Biochemist: How does a small protein grip a mostly helical surface where leucine, isoleucine and methionine lie among lysines, glutamines and a glutamate? It has to cover the greasy parts without stranding the charges. The target is a Bacillaceae bifunctional adenosylcobinamide kinase/adenosylcobinamide-phosphate guanylyltransferase, and the minibinder has 64 residues.

Target: MMIFVSGGVRSGKSSFAEQVVEGLADDSEQVHYIATSKAVDAEMIERISRHKQDRIALNRDWILWEQPYDIKKLISNFSSSNLILIDCLTILVANELFREGYNWTSEEYGKKLIQQLLSTFYMLNEKCKHIVIVSNELFSSGVASDKGSYMYMYVLGNLHQAIVQACDEAYFVQFGIPQLMKSKNEMRELR

Starting binder: MLFEKKEDGKYTLEDIELDLETAEGWLDWVIENDVSEEDVELAIKKAKKSIEWAKEQLEKIKKR

Backbone model:
Amino acid sequence: MMIFVSGGVRSGKSSFAEQVVEGLADDSEQVHYIATSKAVDAEMIERISRHKQDRIALNRDWILWEQPYDIKKLISNFSSSNLILIDCLTILVANELFREGYNWTSEEYGKKLIQQLLSTFYMLNEKCKHIVIVSNELFSSGVASDKGSYMYMYVLGNLHQAIVQACDEAYFVQFGIPQLMKSKNEMRELR
Amino acid sequence: MLFEKKEDGKYTLEDIELDLETAEGWLDWVIENDVSEEDVELAIKKAKKSIEWAKEQLEKIKKR
């Protein structure tokens, strides 16, 4: 299954996504955590340490991958019994769009990046048992005042729409409360 | 509402482009990486299926 979890900053979306993955995993199944941040901080290390403690109780081990971009490179490490948590799409898009040597001002590049990321998520969903994608909710918190902000919001907004159309389940998390927005039994598959 | 349904008969050129991108993605992954024989067989199968889906969608668009 492909599952999408969105919410604002400090909404509890990452904690909820971790709970979803734990609820889907059988006792012996491995969970892979893909961190798209360029630096792992003390808060992330502590969160992963808590999963190791829970693993002792649940007999499961979480594997951390620090992958700011090019997450397709990790596919060879996964199997059909693995569950994947991608935290988060928001940072992944920023890292991919603004890579050194790429023309982020090009609408063709923006469209190509959307297609390449969607293709990667489909490949992961076909290779793995389940994937959970975490992203920030797109709020109109300000006006895009430059082309970089416009291109970022264009790419991320189109990815959110396409992922929600393709996924089996979509959740919106606000104030620590998850709301199911889509169920697989009521949606046409993207393909 | 964060999502919308996609009706049958509303296939787009973007749907075809995504199927072709996915086929290329499977083949590029195998070409660019040292993958197992099992993964090569999987990638070829999935790439072919994505191409078949693209052809099917193209035929549906041509019949509109």
């Amino acid at each position: 299954m492909m599952i999408f979890v969105s919410g604002g900053v400090r909404s509890g979306k990452s904690s909820f996504a971790e709970q979803v993955v734990e609820g889907l995993a059988d006792d012996s199944e491995q969970v892979h955590y893909i961190a798209t941040s360029k630096a792992v901080d003390a808060e992330m290390i502590e969160r992963i340490s808590r999963h190791k403690q829970d693993r002792i109780a649940l007999n499961r081990d979480w594997i951390l991958w620090e992958q700011p971009y090019d997450i397709k490179k990790l596919i060879s490490n996964f199997s059909s019994s693995n569950l994947i948590l991608i935290d988060c799409l928001t940072i992944l898009v920023a890292n991919e769009l603004f890579r050194e040597g790429y023309n982020w001002t090009s609408e063709e590049y923006g469209k190509k990046l959307i297609q390449q990321l969607l293709s990667t998520f489909y490949m992961l969903n076909e290779k793995c048992k389940h994937i959970v994608i975490v992203s920030n909710e797109l709020f109109s918190s300000g006006v895009a005042s430059d082309k970089g902000s416009y291109m970022y919001m264009y790419v991320l907004g189109n990815l959110h729409q396409a992922i929600v159309q393709a996924c089996d389940e979509a959740y919106f998390v606000q104030f620590g409360i998850p709301q199911l927005m889509k169920s697989k039994n009521e949606m046409r598959e993207l393909r | 509402m964060l999502f919308e349904k996609k009706e049958d008969g509303k296939y787009t050129l973007e749907d075809i482009e995504l199927d072709l991108e996915t086929a290329e993605g499977w083949l590029d992954w195998v070409i660019e990486n040292d993958v197992s024989e099992e993964d090569v067989e999987l990638a070829i199968k999935k790439a072919k299926k994505s191409i078949e889906w693209a052809k099917e969608q193209l035929e549906k668009i041509k019949k509109r």

Structural biologist: The structures and binding outcomes here are all computed estimates, and none has been measured. At the start, the binder's first helix lies against the target with L18, E21, W26 and W29, while E17 pairs with target K111. On its second helix, D39, L42 and K46 meet target E126 and K127. Each design is compared with the template, the best binder so far.

Biochemist: Weaker or stronger: the binder with L42→F?

Structural biologist: Much stronger, by prediction, and it becomes the template. Leucine rests only on target K127, whereas phenylalanine reaches E126 too, and the pose shifts. Both target side chains have hydrocarbon stems beneath their charged tips, and a flat ring probably covers those better.

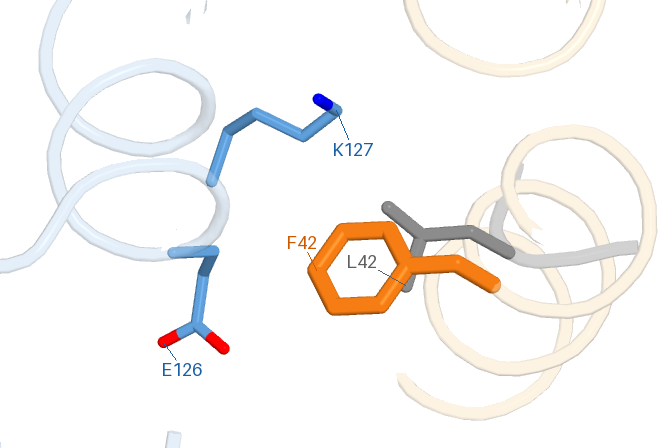
L42→F beside target E126 and K127, with the old side chain gray, the new one orange and target residues blue. Throughout, dashed lines are the polar contacts of just the one model drawn; the discussion ignores those that don't recur across predictions.

Biochemist: Is N33→I worth making?

Structural biologist: Probably not; binding is predicted to fall, so N33 stays. This loop asparagine has no steady target contact, and isoleucine only grazes target K73 as the pose moves. It may add greasy surface with little to bury it against.

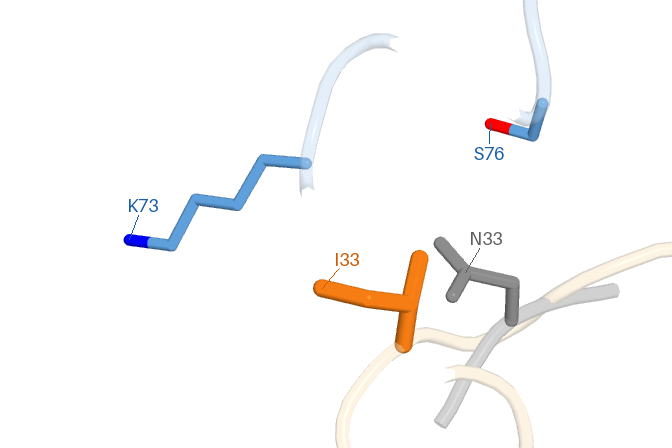
N33→I with target K73 and S76.

Biochemist: Does L2→F + D19→E + E21→Q + F42→K improve binding?

Structural biologist: No, a large regression is predicted, and the design is dropped. Binder L2, in a loop, and D19, on the first helix, have no lasting contacts to lose, but E21 lies against target Q115 and Q116, and F42 against E126 and K127. No reliable pose emerges. Losing the ring is a plausible cause, though the swaps can't be separated.

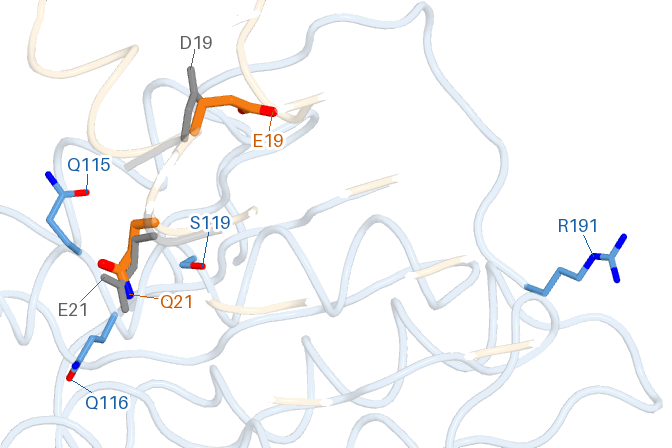
E21→Q and D19→E with target Q115, Q116, S119 and R191.

Biochemist: Does the E14→D variant hold on more tightly?

Structural biologist: Seemingly not; its predicted grip stays similar, and we keep E14. That first-helix glutamate hydrogen-bonds to target Q115 through a backbone contact, while the shorter aspartate just brushes K111 and Q115. The pose shifts and binder W29 leaves target K127, apparently at little net cost.

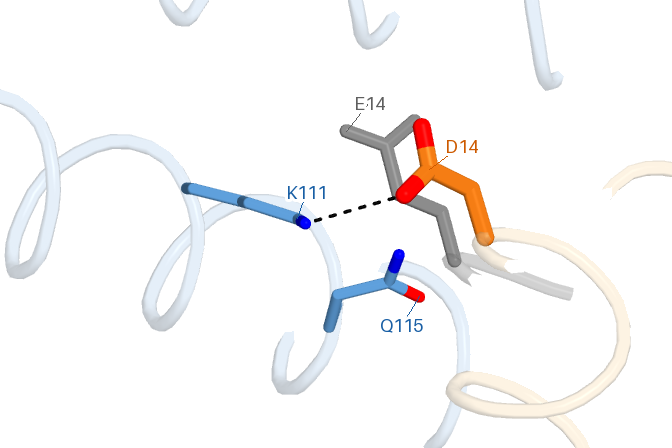
E14→D with target K111 and Q115.

Biochemist: Is the binder weaker or stronger with K5→A?

Structural biologist: Neither, as modelled, so the template stands. The pose moves, but neither residue at this loop position makes steady contact with the target, which fits an indifferent result.

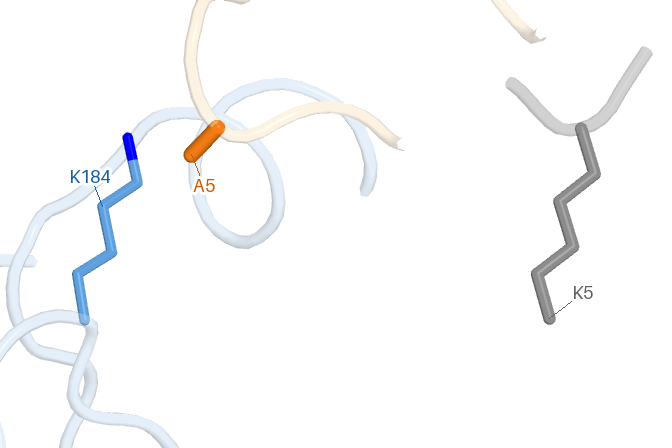
K5→A with target K184, the old binder laid onto the new pose.

Biochemist: What about M1→A + D39→G + F42→S + K46→E? Worth it?

Structural biologist: Probably not; binding is predicted to fall sharply, and we discard it. Binder M1 is a loop residue without a steady partner, but the others form the second helix's contact face. D39 has a salt bridge to target K127, K46 has one to E126, and F42 covers both. The variant has no dependable pose. I suspect the combined loss of a charge and the ring, plus a reversed charge that could repel E126.

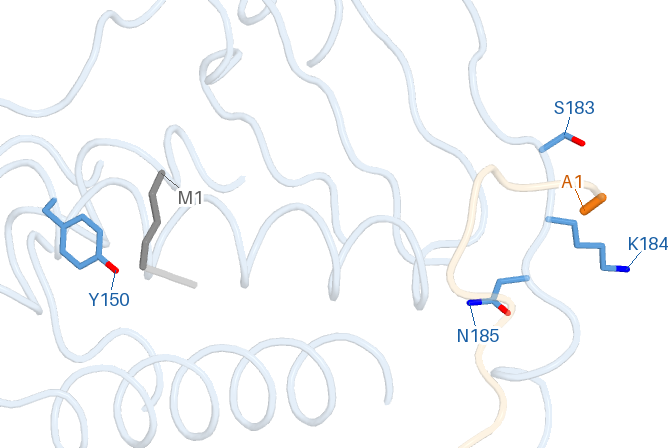
M1→A with target Y150, S183, K184 and N185, the variant laid onto the template's pose.

Biochemist: Is L2→I + F3→Y + E17→H + W26→Y an improvement?

Structural biologist: No, the prediction is far worse, and the template is unchanged. Binder loop residues L2 and F3 have no steady contacts. On the first helix, E17 now only skims target Q115, and W26 sits on M123. The variant can't be placed with confidence. Tyrosine might cover the methionine less well than tryptophan does, but nothing isolates that swap.

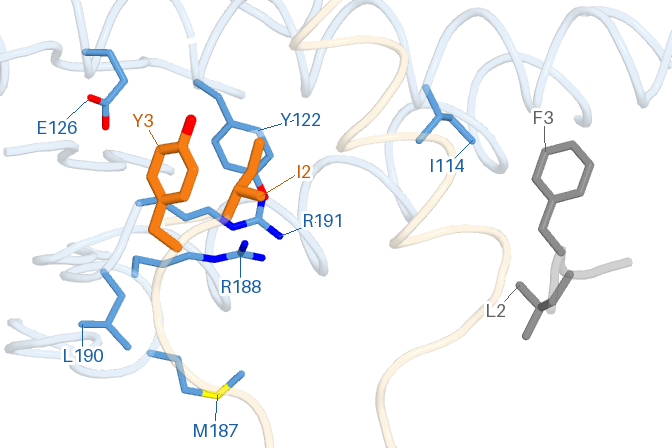
F3→Y and L2→I with target residues including Y122, E126 and R188, the variant laid onto the template's pose.

Biochemist: Does F42→W give a tighter hold?

Structural biologist: Seemingly not; the modelled grip loosens, so phenylalanine stays. Tryptophan meets the same target E126 and K127, and in the shifted pose binder W29 even gains a hydrogen bond to target S76. Those contacts don't explain the loss. Since phenylalanine beats both leucine and tryptophan, I infer that a ring of moderate size fits best.

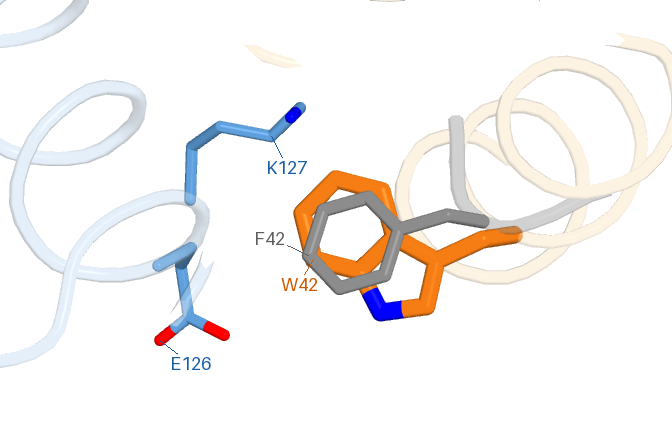
F42→W with target E126 and K127.

Biochemist: Weaker or stronger with D8→R + L18→K + E21→P + N33→K?

Structural biologist: Much weaker, by prediction, and it is set aside with no trustworthy pose. Binder D8 and N33 are loop residues without steady partners. L18, though, nestles against target Q115, L118 and S119, and E21 against Q115 and Q116. Lysine would bring a charge into that packing and proline could kink the first helix, so either might contribute.

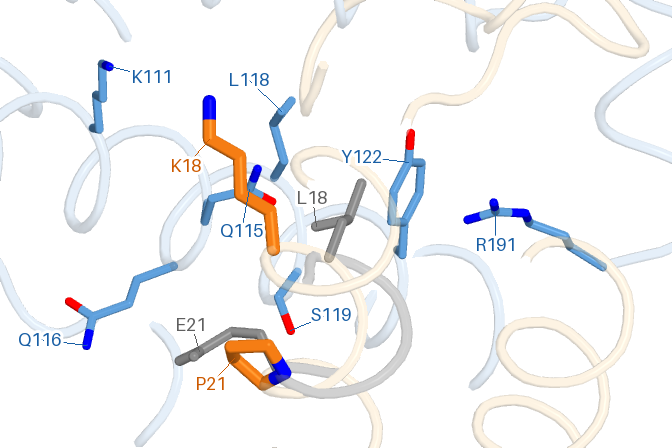
L18→K and E21→P with target residues including Q115, Q116, L118 and S119, the variant laid onto the template's pose.

Biochemist: Would M1→Y + E14→Q + W29→Y + W53→Y be worth it?

Structural biologist: Not for binding; no change is expected, and none is kept. Like tryptophan, tyrosine at binder position 29 covers target I75 and S76, but it hydrogen-bonds to K127 instead of packing there. Binder Q14 only grazes target Q115, losing the hydrogen bond, while positions 1 and 53 still lack steady contacts. In the new pose, binder N33 settles on S76 and D39 loses its salt bridge. Gains and losses may cancel.

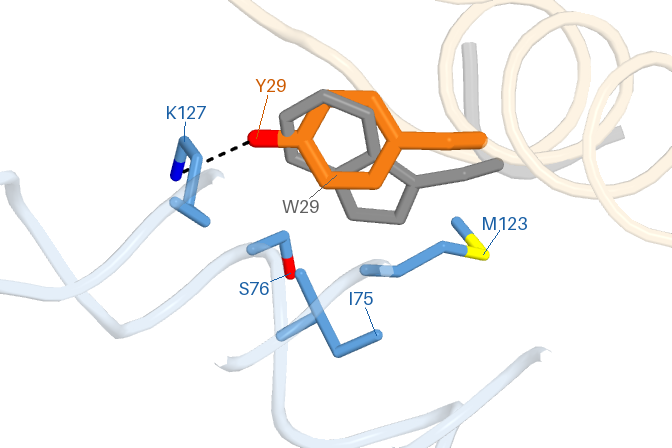
W29→Y with target I75, S76, M123 and K127.

Biochemist: Does E21→Q + N33→D + F42→K + K49→E represent an improvement?

Structural biologist: No, a steep predicted decline, so it goes no further. Binder Q21 keeps glutamate's contacts with target Q115 and Q116, D33 and W29 gain hydrogen bonds to target S76, and position 49 on the second helix stays uninvolved. K42, however, loses the ring's contacts with E126 and K127. That is the likeliest culprit, perhaps because lysine is flexible and shares K127's charge, though it isn't tested alone.

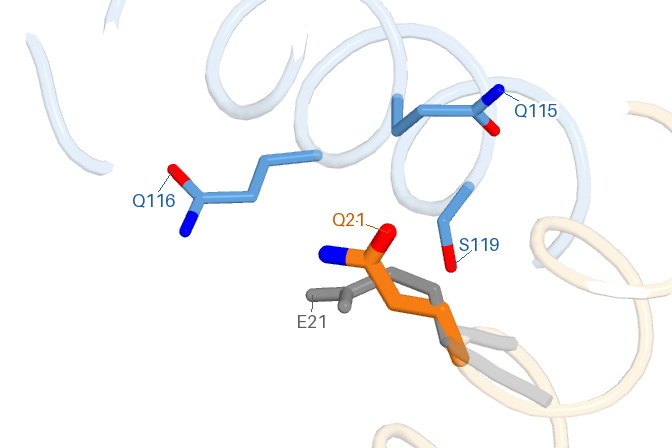
E21→Q with target Q115, Q116 and S119.

Biochemist: Does the L2→R + F3→R + E21→Q + W29→L variant hold on more tightly?

Structural biologist: Seemingly yes; it is predicted to bind better and becomes the template. The binder's opening loop now engages, with R3 on target Y122 and R2 brushing E126. Arginine suits both an aromatic face and an acidic neighbour. Binder L29 keeps target I75 and S76 but gives up K127, and Q21 only skims Q115, Q116 and S119. With the pose shifted, binder N33 packs against S76 and hydrogen-bonds to it. No single swap can take the credit, and E21→Q also appears in designs that fare badly.

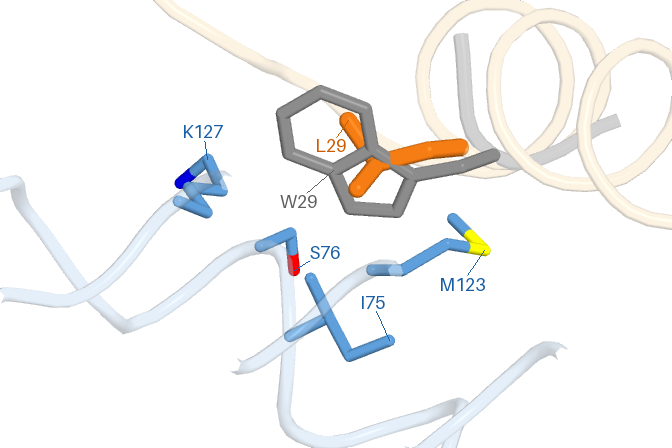
W29→L with target I75, S76, M123 and K127.

Biochemist: Weaker or stronger: M1→K + K6→M + E7→W + F42→L?

Structural biologist: Far weaker in the prediction, so we keep the template. In its opening loop, M1 touches the target's own M1, K6 grazes target Q165, and E7 has no steady partner, while F42 rests on target K127. The variant yields no convincing pose. Returning to leucine undoes an earlier gain, but the loop swaps may add to the damage.

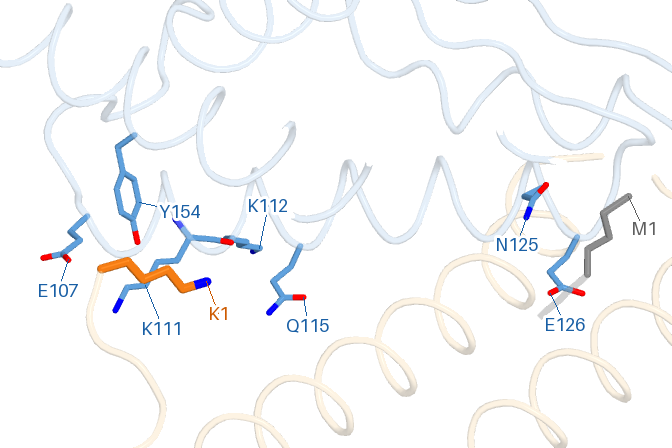
M1→K with target residues including K111, Q115, N125 and E126, the variant laid onto the template's pose.

Biochemist: And E4→P + T22→V + G25→D + K49→E, is that worth it?

Structural biologist: Probably, yes. A gain is predicted, and this is the new template. On the first helix, G25 hardly reaches target M123, whereas aspartate packs against M123 and K72, forms a salt bridge with K72 and hydrogen-bonds to S119. Binder V22 trades threonine's hydrogen bond to S119 for packing, so the serine changes partners. In the loop, E4 has no steady contact, but proline lies on target Q165 and A166 and may stiffen the chain. Binder E49 still has no partner. D25 looks persuasive, although the gain belongs to the set.

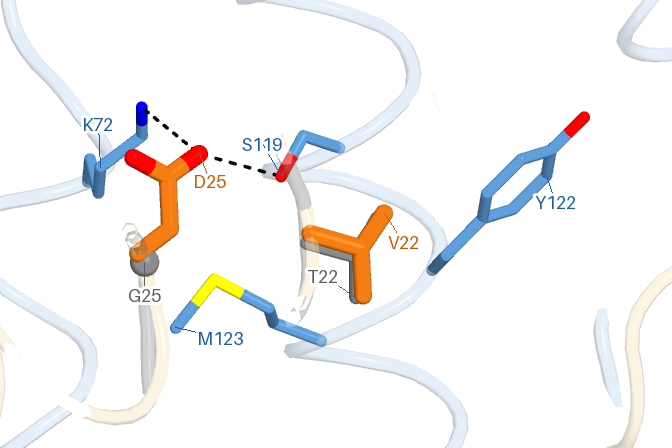
G25→D and T22→V with target K72, S119, Y122 and M123.

Biochemist: Does M1→E improve binding?

Structural biologist: No; predicted binding is neither better nor worse, so methionine stays. It rests on target N125 in this template, while glutamate makes a backbone hydrogen bond with E126, and binder L29 picks up target M123. The chain's tip seems tolerant of either.

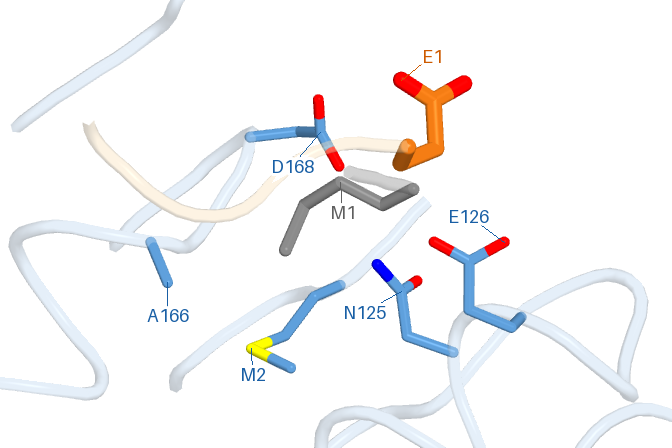
M1→E with target M2, N125, E126, A166 and D168.

Biochemist: Which design comes out best overall?

Structural biologist: The one carrying L2→R + F3→R + E4→P + E21→Q + T22→V + G25→D + W29→L + F42 in place of leucine, along with K49→E. It is predicted to bind far better than the start, with a confidently modelled interface.

Final binder: MRRPKKEDGKYTLEDIELDLQVAEDWLDLVIENDVSEEDVEFAIKKAKESIEWAKEQLEKIKKR

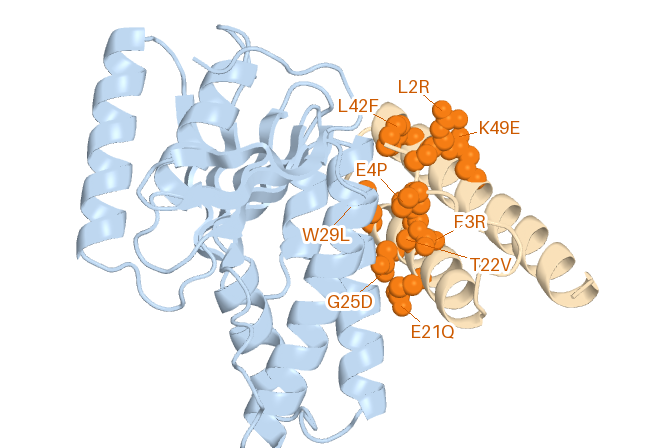
The final complex, with the target pale blue, the binder pale orange and side chains that differ from the start as orange spheres.

Biochemist: So what does this target want from a binder?

Structural biologist: The predictions most clearly favor phenylalanine at binder position 42, over target E126 and K127, flanked by an acid at 39 and a base at 46 for salt bridges. The favored first helix offers hydrophobic side chains: L18 against target L118 and Y122, V22 on S119, W26 on M123, and L29 on I75 and S76. Around them, binder E14 and D25 pair with target K111 and K72, and N33 hydrogen-bonds to S76. In the loop, R3 covers target Y122, and P4 covers Q165 and A166. Most of these preferences rest on contacts or grouped swaps, so they are less certain.

The predictions argue against leucine or tryptophan at binder position 42 and isoleucine at 33. More tentatively, they disfavor polar residues at 42, a charge at 18, proline at 21, and breaking the charge pairs on the second helix.